The target is an ArpU family phage transcriptional regulator from Latilactobacillus.

Target sequence: MIIDRINQQASIKNARKLLKSYGTIRRLATVNTSHPLHEQAKRDLKCIQAVVGGMEDTQASIINMCYLDGSHKTRQYIADTMGYSRSSYNRFKNRALLAFAESYNNQELLVYK

Starting binder sequence: MSVRAYARLLRRLRREFDEIVRRRDRRGQRLELGGDGETSARRLIQDAADYTRLLLRRYERAVAAAAS

Modelled complex:
């Protein structure tokens, strides 16, 4: 099975690292337009937005609140807002990160065993 | 620009960003001369270094795949 060949934790870690950089990517794409990374940041910004826009609504909400809104909400605040226990929220967040990694830019974030 | 040329650009930028950050870390006080504007530029350079590391992984994988 394809799922059995994926290192899920490493793939989730890659997605988390990219999404943590979202603020930087957005600034490079929209503010720092003379920067050498500007054009790459524009492409990555569009790809992040397109992937999240195509995700299941609950998963998209988690990604938006965790990484894209810039609000620095706590894990407890997000879990409460969505009506989840802390442990269920953590599980759903990891599933959302994996789904993001499966869709991002020709699956470049996936790590195989 | 070719994948190899872009990978070389990313390696150079990563080295430059890492050197600026390392110079700051060596003495800590050296960078205090910049004030608020310099501090903001330092933050942007650190963020760009982090993103550059992610981009390098992308292009090094592409170079490796093309070589196989």
């Amino acid at each position: 099975m394809i799922i059995d060949r994926i290192n899920q934790q490493a793939s989730i870690k890659n997605a988390r690292k990219l999404l943590k950089s979202y603020g930087t990517i957005r600034r490079l794409a929209t503010v720092n337009t003379s920067h050498p990374l500007h054009e790459q940041a524009k492409r990555d910004l569009k790809c992040i937005q397109a992937v999240v826009g195509g995700m299941e609504d609950t998963q998209a909400s988690i990604i938006n609140m965790c990484y894209l809104d810039g609000s620095h909400k706590t894990r407890q605040y997000i879990a409460d807002t969505m009506g989840y226990s802390r442990s269920s929220y953590n599980r759903f967040k990891n599933r959302a990160l994996l789904a993001f990694a499966e869709s991002y830019n020709n699956q470049e974030l996936l790590v195989y065993k | 620009m070719s994948v190899r040329a872009y990978a070389r650009l990313l390696r150079r930028l990563r080295r430059e960003f890492d050197e600026i950050v390392r110079r700051r870390d060596r003495r800590g006080q050296r960078l205090e001369l910049g004030g608020d504007g310099e501090t903001s530029a330092r933050r942007l350079i650190q963020d760009a270094a982090d993103y550059t590391r992610l981009l390098l992984r992308r292009y090094e994988r592409a170079v490796a795949a093309a070589a196989s």

All structures here are modeled, so every effect on binding is a prediction, not a measurement.

What do A48F and L55Y do in helix 2 of the starting binder, a parent with no reliable placement on the target?

Result: Predicted affinity decreases. The larger aromatic side chains leave the placement uncertain, so no contacts explain the loss.

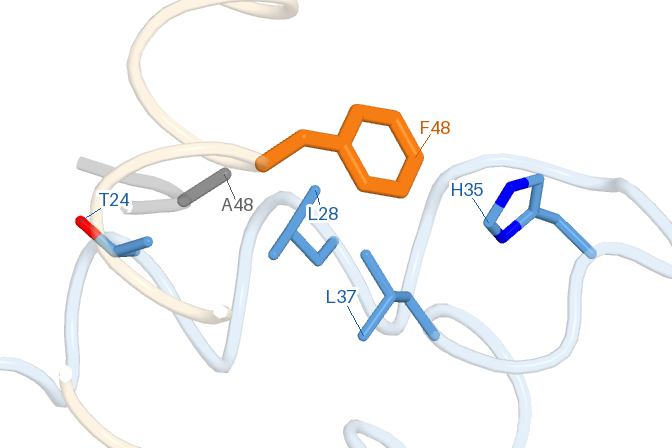
A48F near target Leu28, His35 and Leu37, with the old side chain gray, the new one orange and target residues blue. The close-ups each come from a single predicted structure, whose polar contacts are dashed; the description keeps to bonds found in a majority of the models.

How does the same parent respond to D47S and Y51W, also in helix 2?

Result: The mutant is predicted to bind more weakly, and its interface remains undefined.

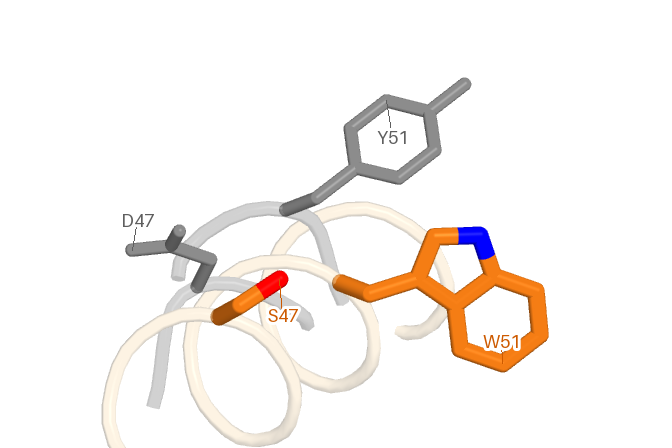
Y51W and D47S, with the old binder overlaid on the new pose and no target residue near enough to draw.

What if Y51F, L54G and L55A trim three side chains on that helix?

Result: This mutant is inferior by the score. Glycine may loosen the helix, but there are no dependable contacts to interpret.

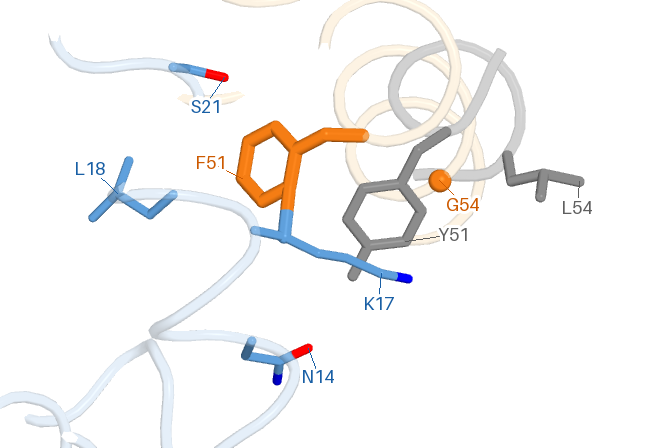
Y51F and L54G near target Lys17, Leu18 and Ser21, with the old binder overlaid on the new pose.

What follows when D47Y and R58Q remove two charges from helix 2?

Result: Predicted affinity is lower, and the binder still has no settled position.

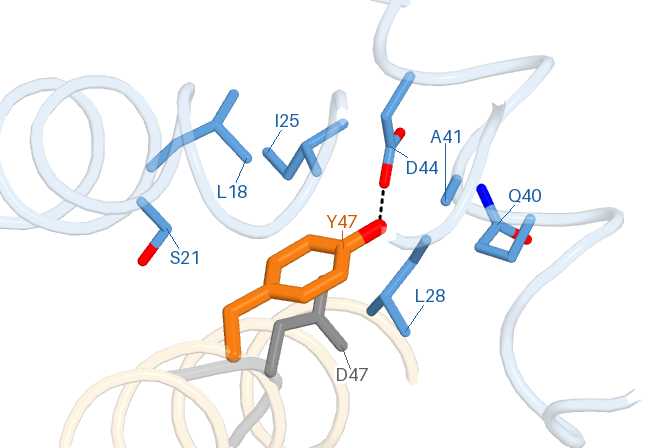
D47Y near target Ile25, Leu28 and Asp44, with the old binder overlaid on the new pose.

How does L10W in helix 1 fare alongside R58N in helix 2?

Result: The pair is computed to be unfavorable. With docking still uncertain, the cause is unclear.

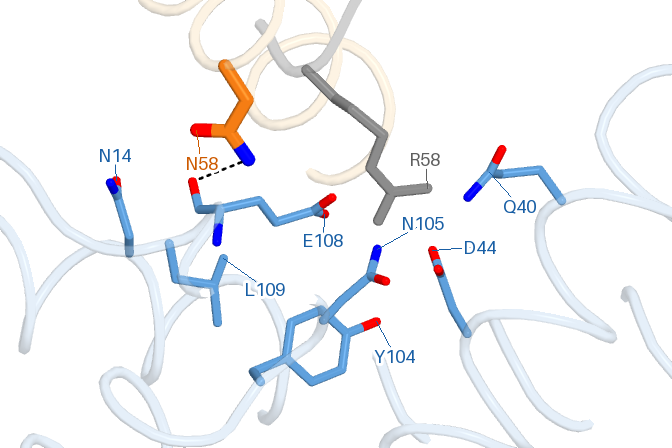
R58N near target Asn14, Asp44 and Glu108.

What happens when D47E lengthens an acidic side chain and R57E reverses a charge in helix 2?

Result: Predicted affinity increases greatly, and this mutant becomes the parent. The binder now adopts a well-defined position. Its Glu47 lies against target Thr24 and Arg27, hydrogen bonding to the first and forming a salt bridge with the second, while its Glu57 pairs with target Lys17. Matching acids to these basic residues plausibly helps, though neither mutation is tested alone.

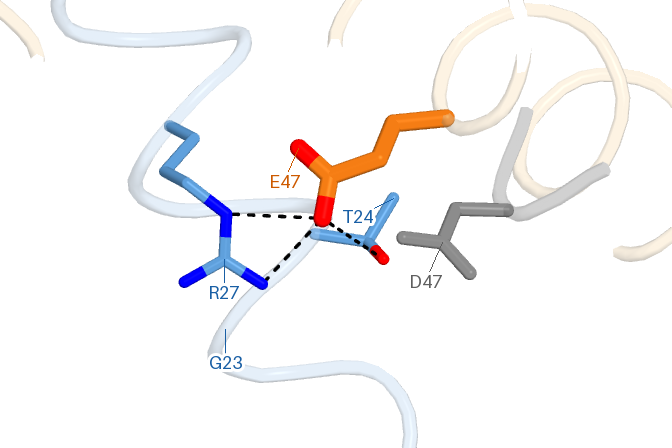
D47E beside target Thr24 and Arg27.

What do R24Y, E47H and Y51W do together? Binder Arg24, in helix 1, hydrogen bonds to the backbone of target Asn32, and Glu47 holds target Thr24 and Arg27. Binder Tyr51 nestles among target Ile25, Leu28, Gln40 and Ala41, hydrogen bonding to Asp44 and the backbone of Gln40 and Ala41.

Result: The mutant is predicted to bind far more weakly and loses its defined placement. Tryptophan may fit the tyrosine's site poorly, but the other mutations could contribute.

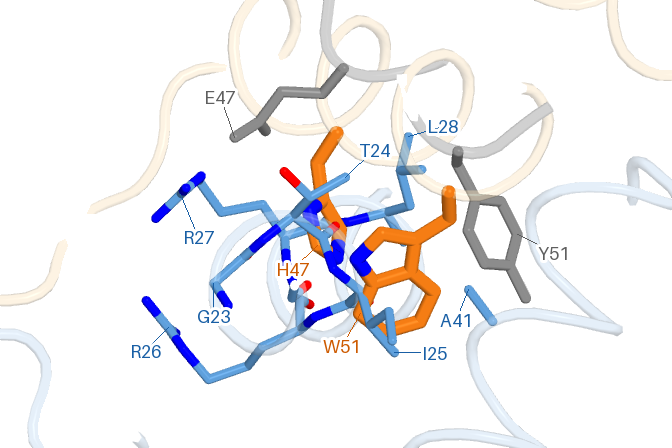
Y51W and E47H overlaid on the parent's pose, near target Thr24, Ile25, Arg27 and Leu28.

What about E32D, Y51M and R61E? Besides Tyr51 in its pocket, these alter the binder's loop residue Glu32, hydrogen bonded to target Thr30, and its Arg61, which contacts target Asn14 and pairs with Glu108.

Result: Predicted affinity is much lower, and docking becomes unreliable. Methionine lacks tyrosine's ring and hydroxyl, and an acid at 61 may repel target Glu108.

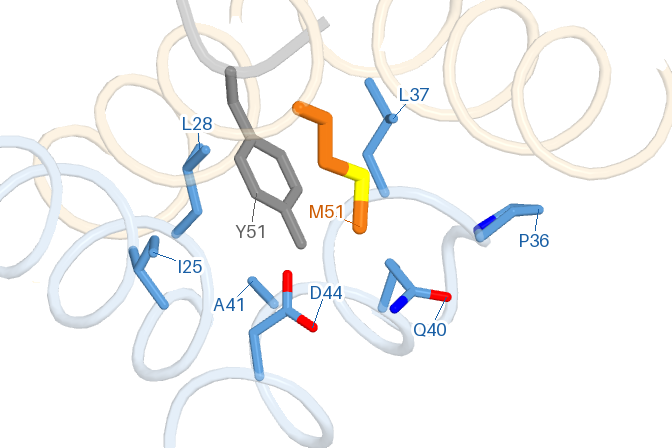
Y51M overlaid on the parent's pose, among target Ile25, Leu28, Gln40 and Asp44.

How do G34V, R43Q and E47D compare with the parent? Binder Gly34, in the loop, has no lasting contact, Arg43 in helix 2 rests against the like-charged target Arg27, and Glu47 forms a salt bridge with that same arginine.

Result: The mutant is predicted to bind more tightly, and all three mutations carry forward into a new parent. Val34 makes a backbone hydrogen bond with target Thr30, and Gln43 still touches target Arg27. Asp47 keeps the hydrogen bond and salt bridge while adding contact with target Leu28. In the loop, binder Leu33 gains target Thr30 and Val31, and Asp36 pairs with target Arg26. Reduced repulsion and a better seated loop may share the credit.

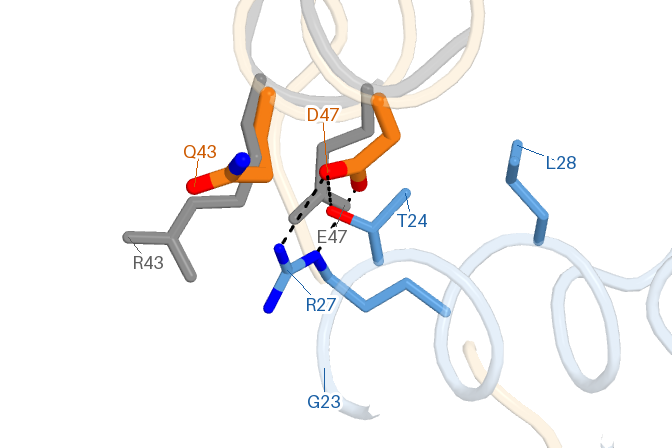
E47D and R43Q beside target Thr24, Arg27 and Leu28.

What comes of Y51R, E57D and R58S? Binder Tyr51 fills its pocket, Glu57 pairs with target Lys17, and Arg58 forms salt bridges with target Asp44 and Glu108.

Result: The set is computed to be highly unfavorable, leaving no trustworthy interface. Putting a charge in a partly nonpolar pocket and removing Arg58's salt bridges are both plausible causes.

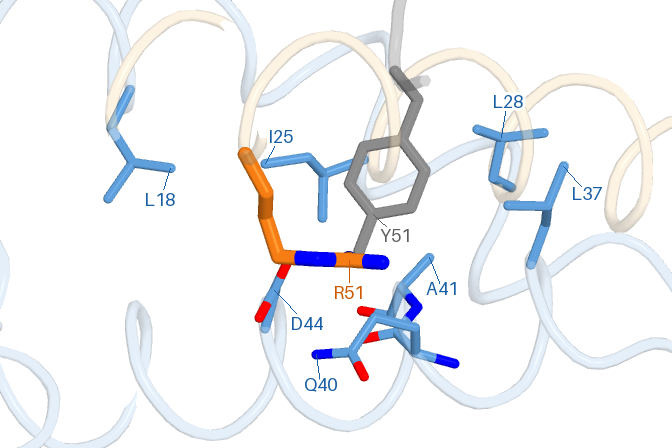
Y51R overlaid on the parent's pose, near target Ile25, Leu28 and Asp44.

Do F17L and E32G make a difference? Phe17 in helix 1 contacts target Leu28, Val31, His35 and Leu37, while binder Glu32 now shares a backbone hydrogen bond with target Asn32.

Result: Predicted affinity is about the same, and the parent stays. Leu17 retains target His35 and Leu37, whereas Gly32 only grazes the target and neighboring loop contacts with target Thr30 and Val31 are lost. Those particular contacts appear dispensable.

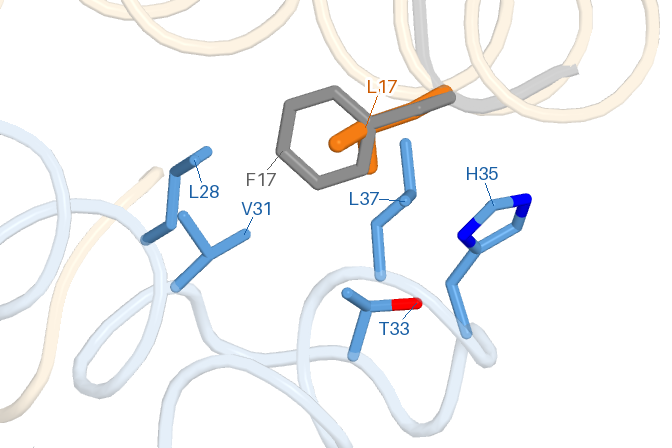
F17L near target Leu28, Val31, His35 and Leu37.

What is the effect of I20N, D50T and E57K? Binder Ile20 leans on target His35, Asp50 skims target Thr24, and Glu57 pairs with target Lys17.

Result: The mutant is roughly level by the score and is not kept. Asn20 and Lys57 make no lasting contacts, and binder Glu16 loses its hydrogen bond to target His35. Binder Thr50, Leu54 and Arg58 gain packing against target Thr24, Leu18 and Glu108, respectively. Either this compensates, or the lost contacts, including the salt bridge, matter little here.

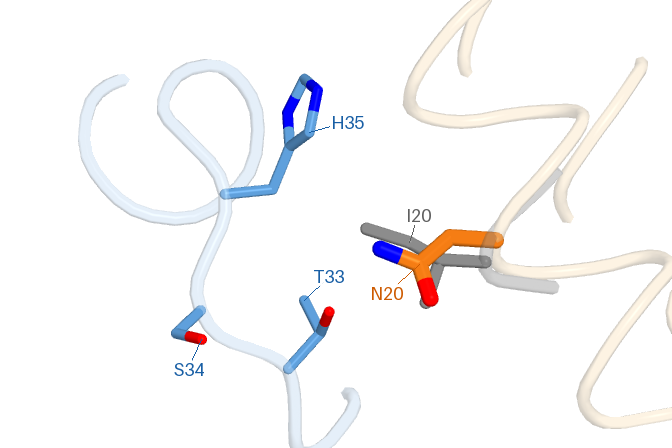
I20N near target Thr33, Ser34 and His35.

Where do A48G and D50E lead? In helix 2, Ala48 only brushes target Leu28 and Leu37, as Asp50 does target Thr24.

Result: Predicted affinity hardly moves, so the parent remains. Glu50 hydrogen bonds to target Ser21 and Thr24, and some packing appears elsewhere. Glycine's cost to the helix might offset these gains.

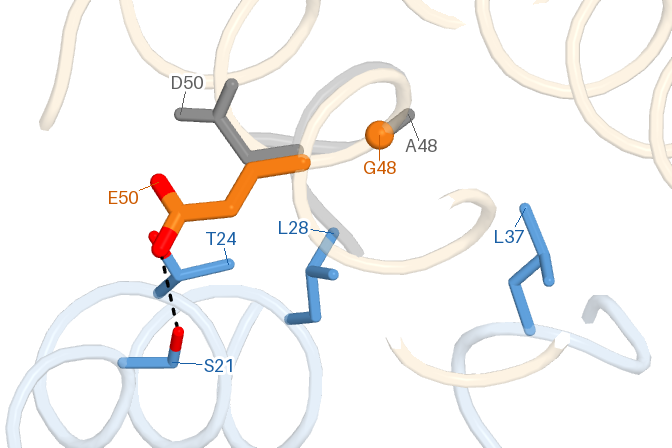
D50E and A48G near target Ser21, Thr24, Leu28 and Leu37.

What happens with L13T, L33S and D47W? Leu13 in helix 1 lies against target His35, Pro36 and Leu37, its backbone hydrogen bonded to the histidine. Binder Leu33 covers target Arg27, Thr30 and Val31, and Asp47 engages target Thr24, Arg27 and Leu28.

Result: Predicted affinity decreases sharply, and the binder shifts. Thr13 keeps only target Leu37, Ser33 disengages, and Trp47 scarcely reaches target Thr24. Binder Phe17 and Ile20 also lose target His35. Losing nonpolar packing and a salt bridge together probably explains the drop.

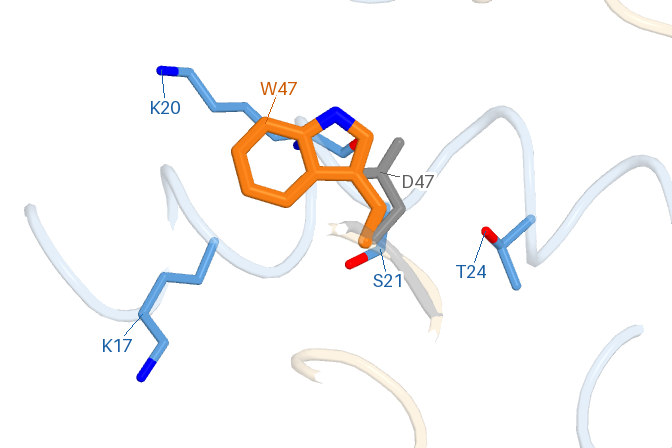
D47W near target Lys20, Ser21 and Thr24, with the old binder overlaid on the new pose.

How do the nonpolar replacements D47L and R61M fare? Binder Asp47 and Arg61 form salt bridges with target Arg27 and Glu108, respectively.

Result: The mutant is inferior by the score. Leu47 still meets target Thr24, Arg27 and Leu28, and Met61 meets target Asn14, but both salt bridges and the hydrogen bond to Thr24 disappear. Binder Leu33 and Gln43 also let go of target Arg27. Packing alone seems not to replace the polar interactions.

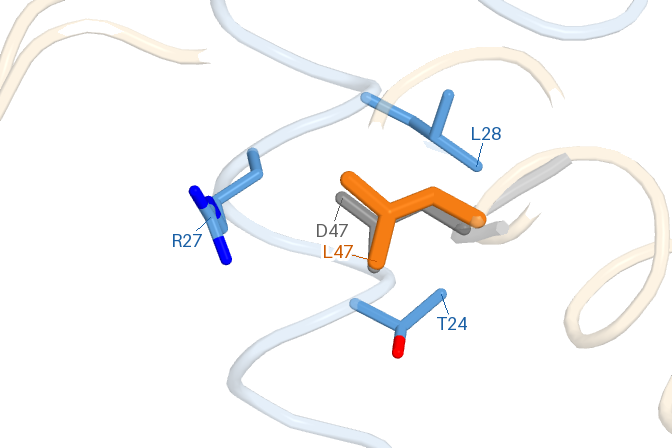
D47L beside target Thr24, Arg27 and Leu28.

What do L44R and R58E do in helix 2? Leu44 sits against target Arg27 and Val31, and Arg58 pairs with target Asp44 and Glu108.

Result: This mutant is predicted to bind much more weakly and cannot be placed reliably. Each new side chain would face target residues of its own charge, so repulsion is a likely cause.

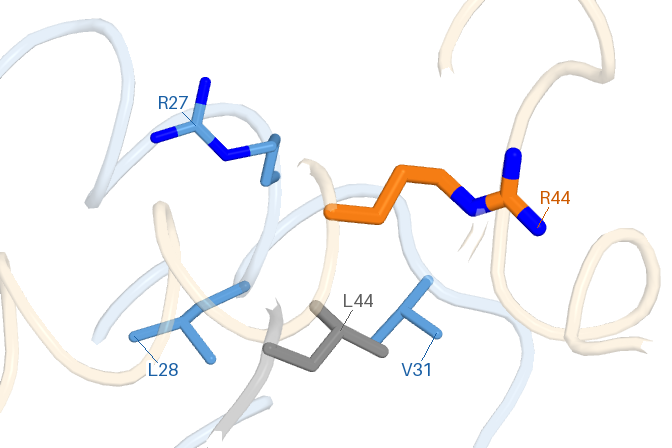
L44R overlaid on the parent's pose, near target Arg27, Leu28 and Val31.

How does the loop respond to E32I and L33A? Binder Glu32 bonds through its backbone to target Asn32, and Leu33 contacts target Arg27, Thr30 and Val31.

Result: The pair is computed to be roughly neutral and is not adopted. Both new residues make only glancing contact. Binder Val34 now meets target Arg27 and Val31, and Gly35 takes over the backbone bond to target Thr30, suggesting that the loop can adjust.

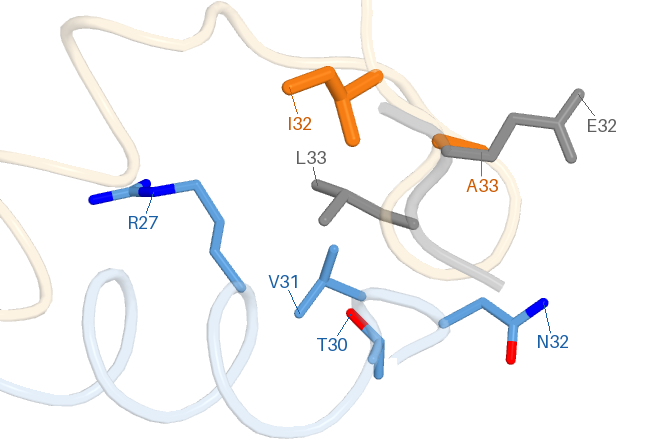
L33A and E32I near target Arg27, Thr30, Val31 and Asn32.

What follows from R14K, A48I and L55N? Binder Arg14 and Ala48 lightly touch target Leu37, the alanine also brushing Leu28, while binder Leu55 rests on target Gln40.

Result: Predicted affinity is essentially unchanged, and the parent stays. All three new side chains make only faint contact, and other contacts are both gained and lost. These positions appear peripheral.

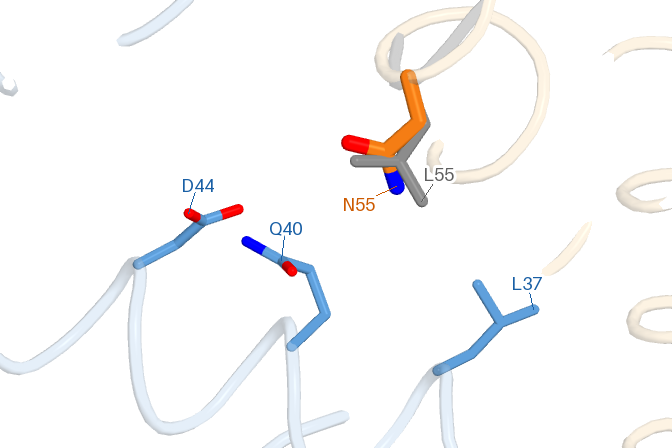
L55N near target Leu37, Gln40 and Asp44.

The best design overall carries G34V, R43Q and R57E, with position 47 back at its original aspartate. Its modeled interface is well defined, and its predicted affinity is far higher than that of the start.

Final binder sequence: MSVRAYARLLRRLRREFDEIVRRRDRRGQRLELVGDGETSARQLIQDAADYTRLLLERYERAVAAAAS

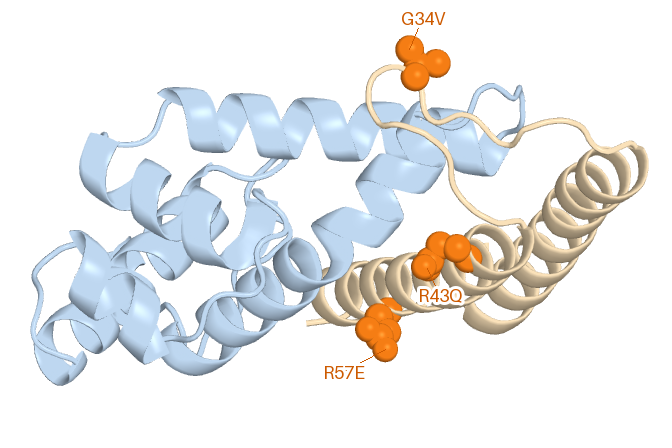
The final complex, with the target pale blue, the binder pale orange and side chains that differ from the start as orange spheres.

The predictions favor a binder whose helix 2 offers tyrosine at 51, with its ring against target Ile25 and Leu28 and its hydroxyl available to Asp44 and the nearby backbone. They also favor matched charges: an acid at 47 and a neutral residue at 43 beside target Arg27, an acid at 36 for target Arg26, and arginines at 58 and 61 toward the target's acidic Asp44 and Glu108 patch. Nonpolar binder residues at 13, 17 and 44 cover the target surface around Val31, His35 and Leu37. Binder Glu57 suits target Lys17 but appears replaceable, as do the side chains at 32 and 33.

Because the mutations come in groups, these preferences are inferences. The predictions argue against replacing binder Tyr51, removing the charges at 47, 58 or 61, and placing like charges opposite target Arg27, Asp44 or Glu108.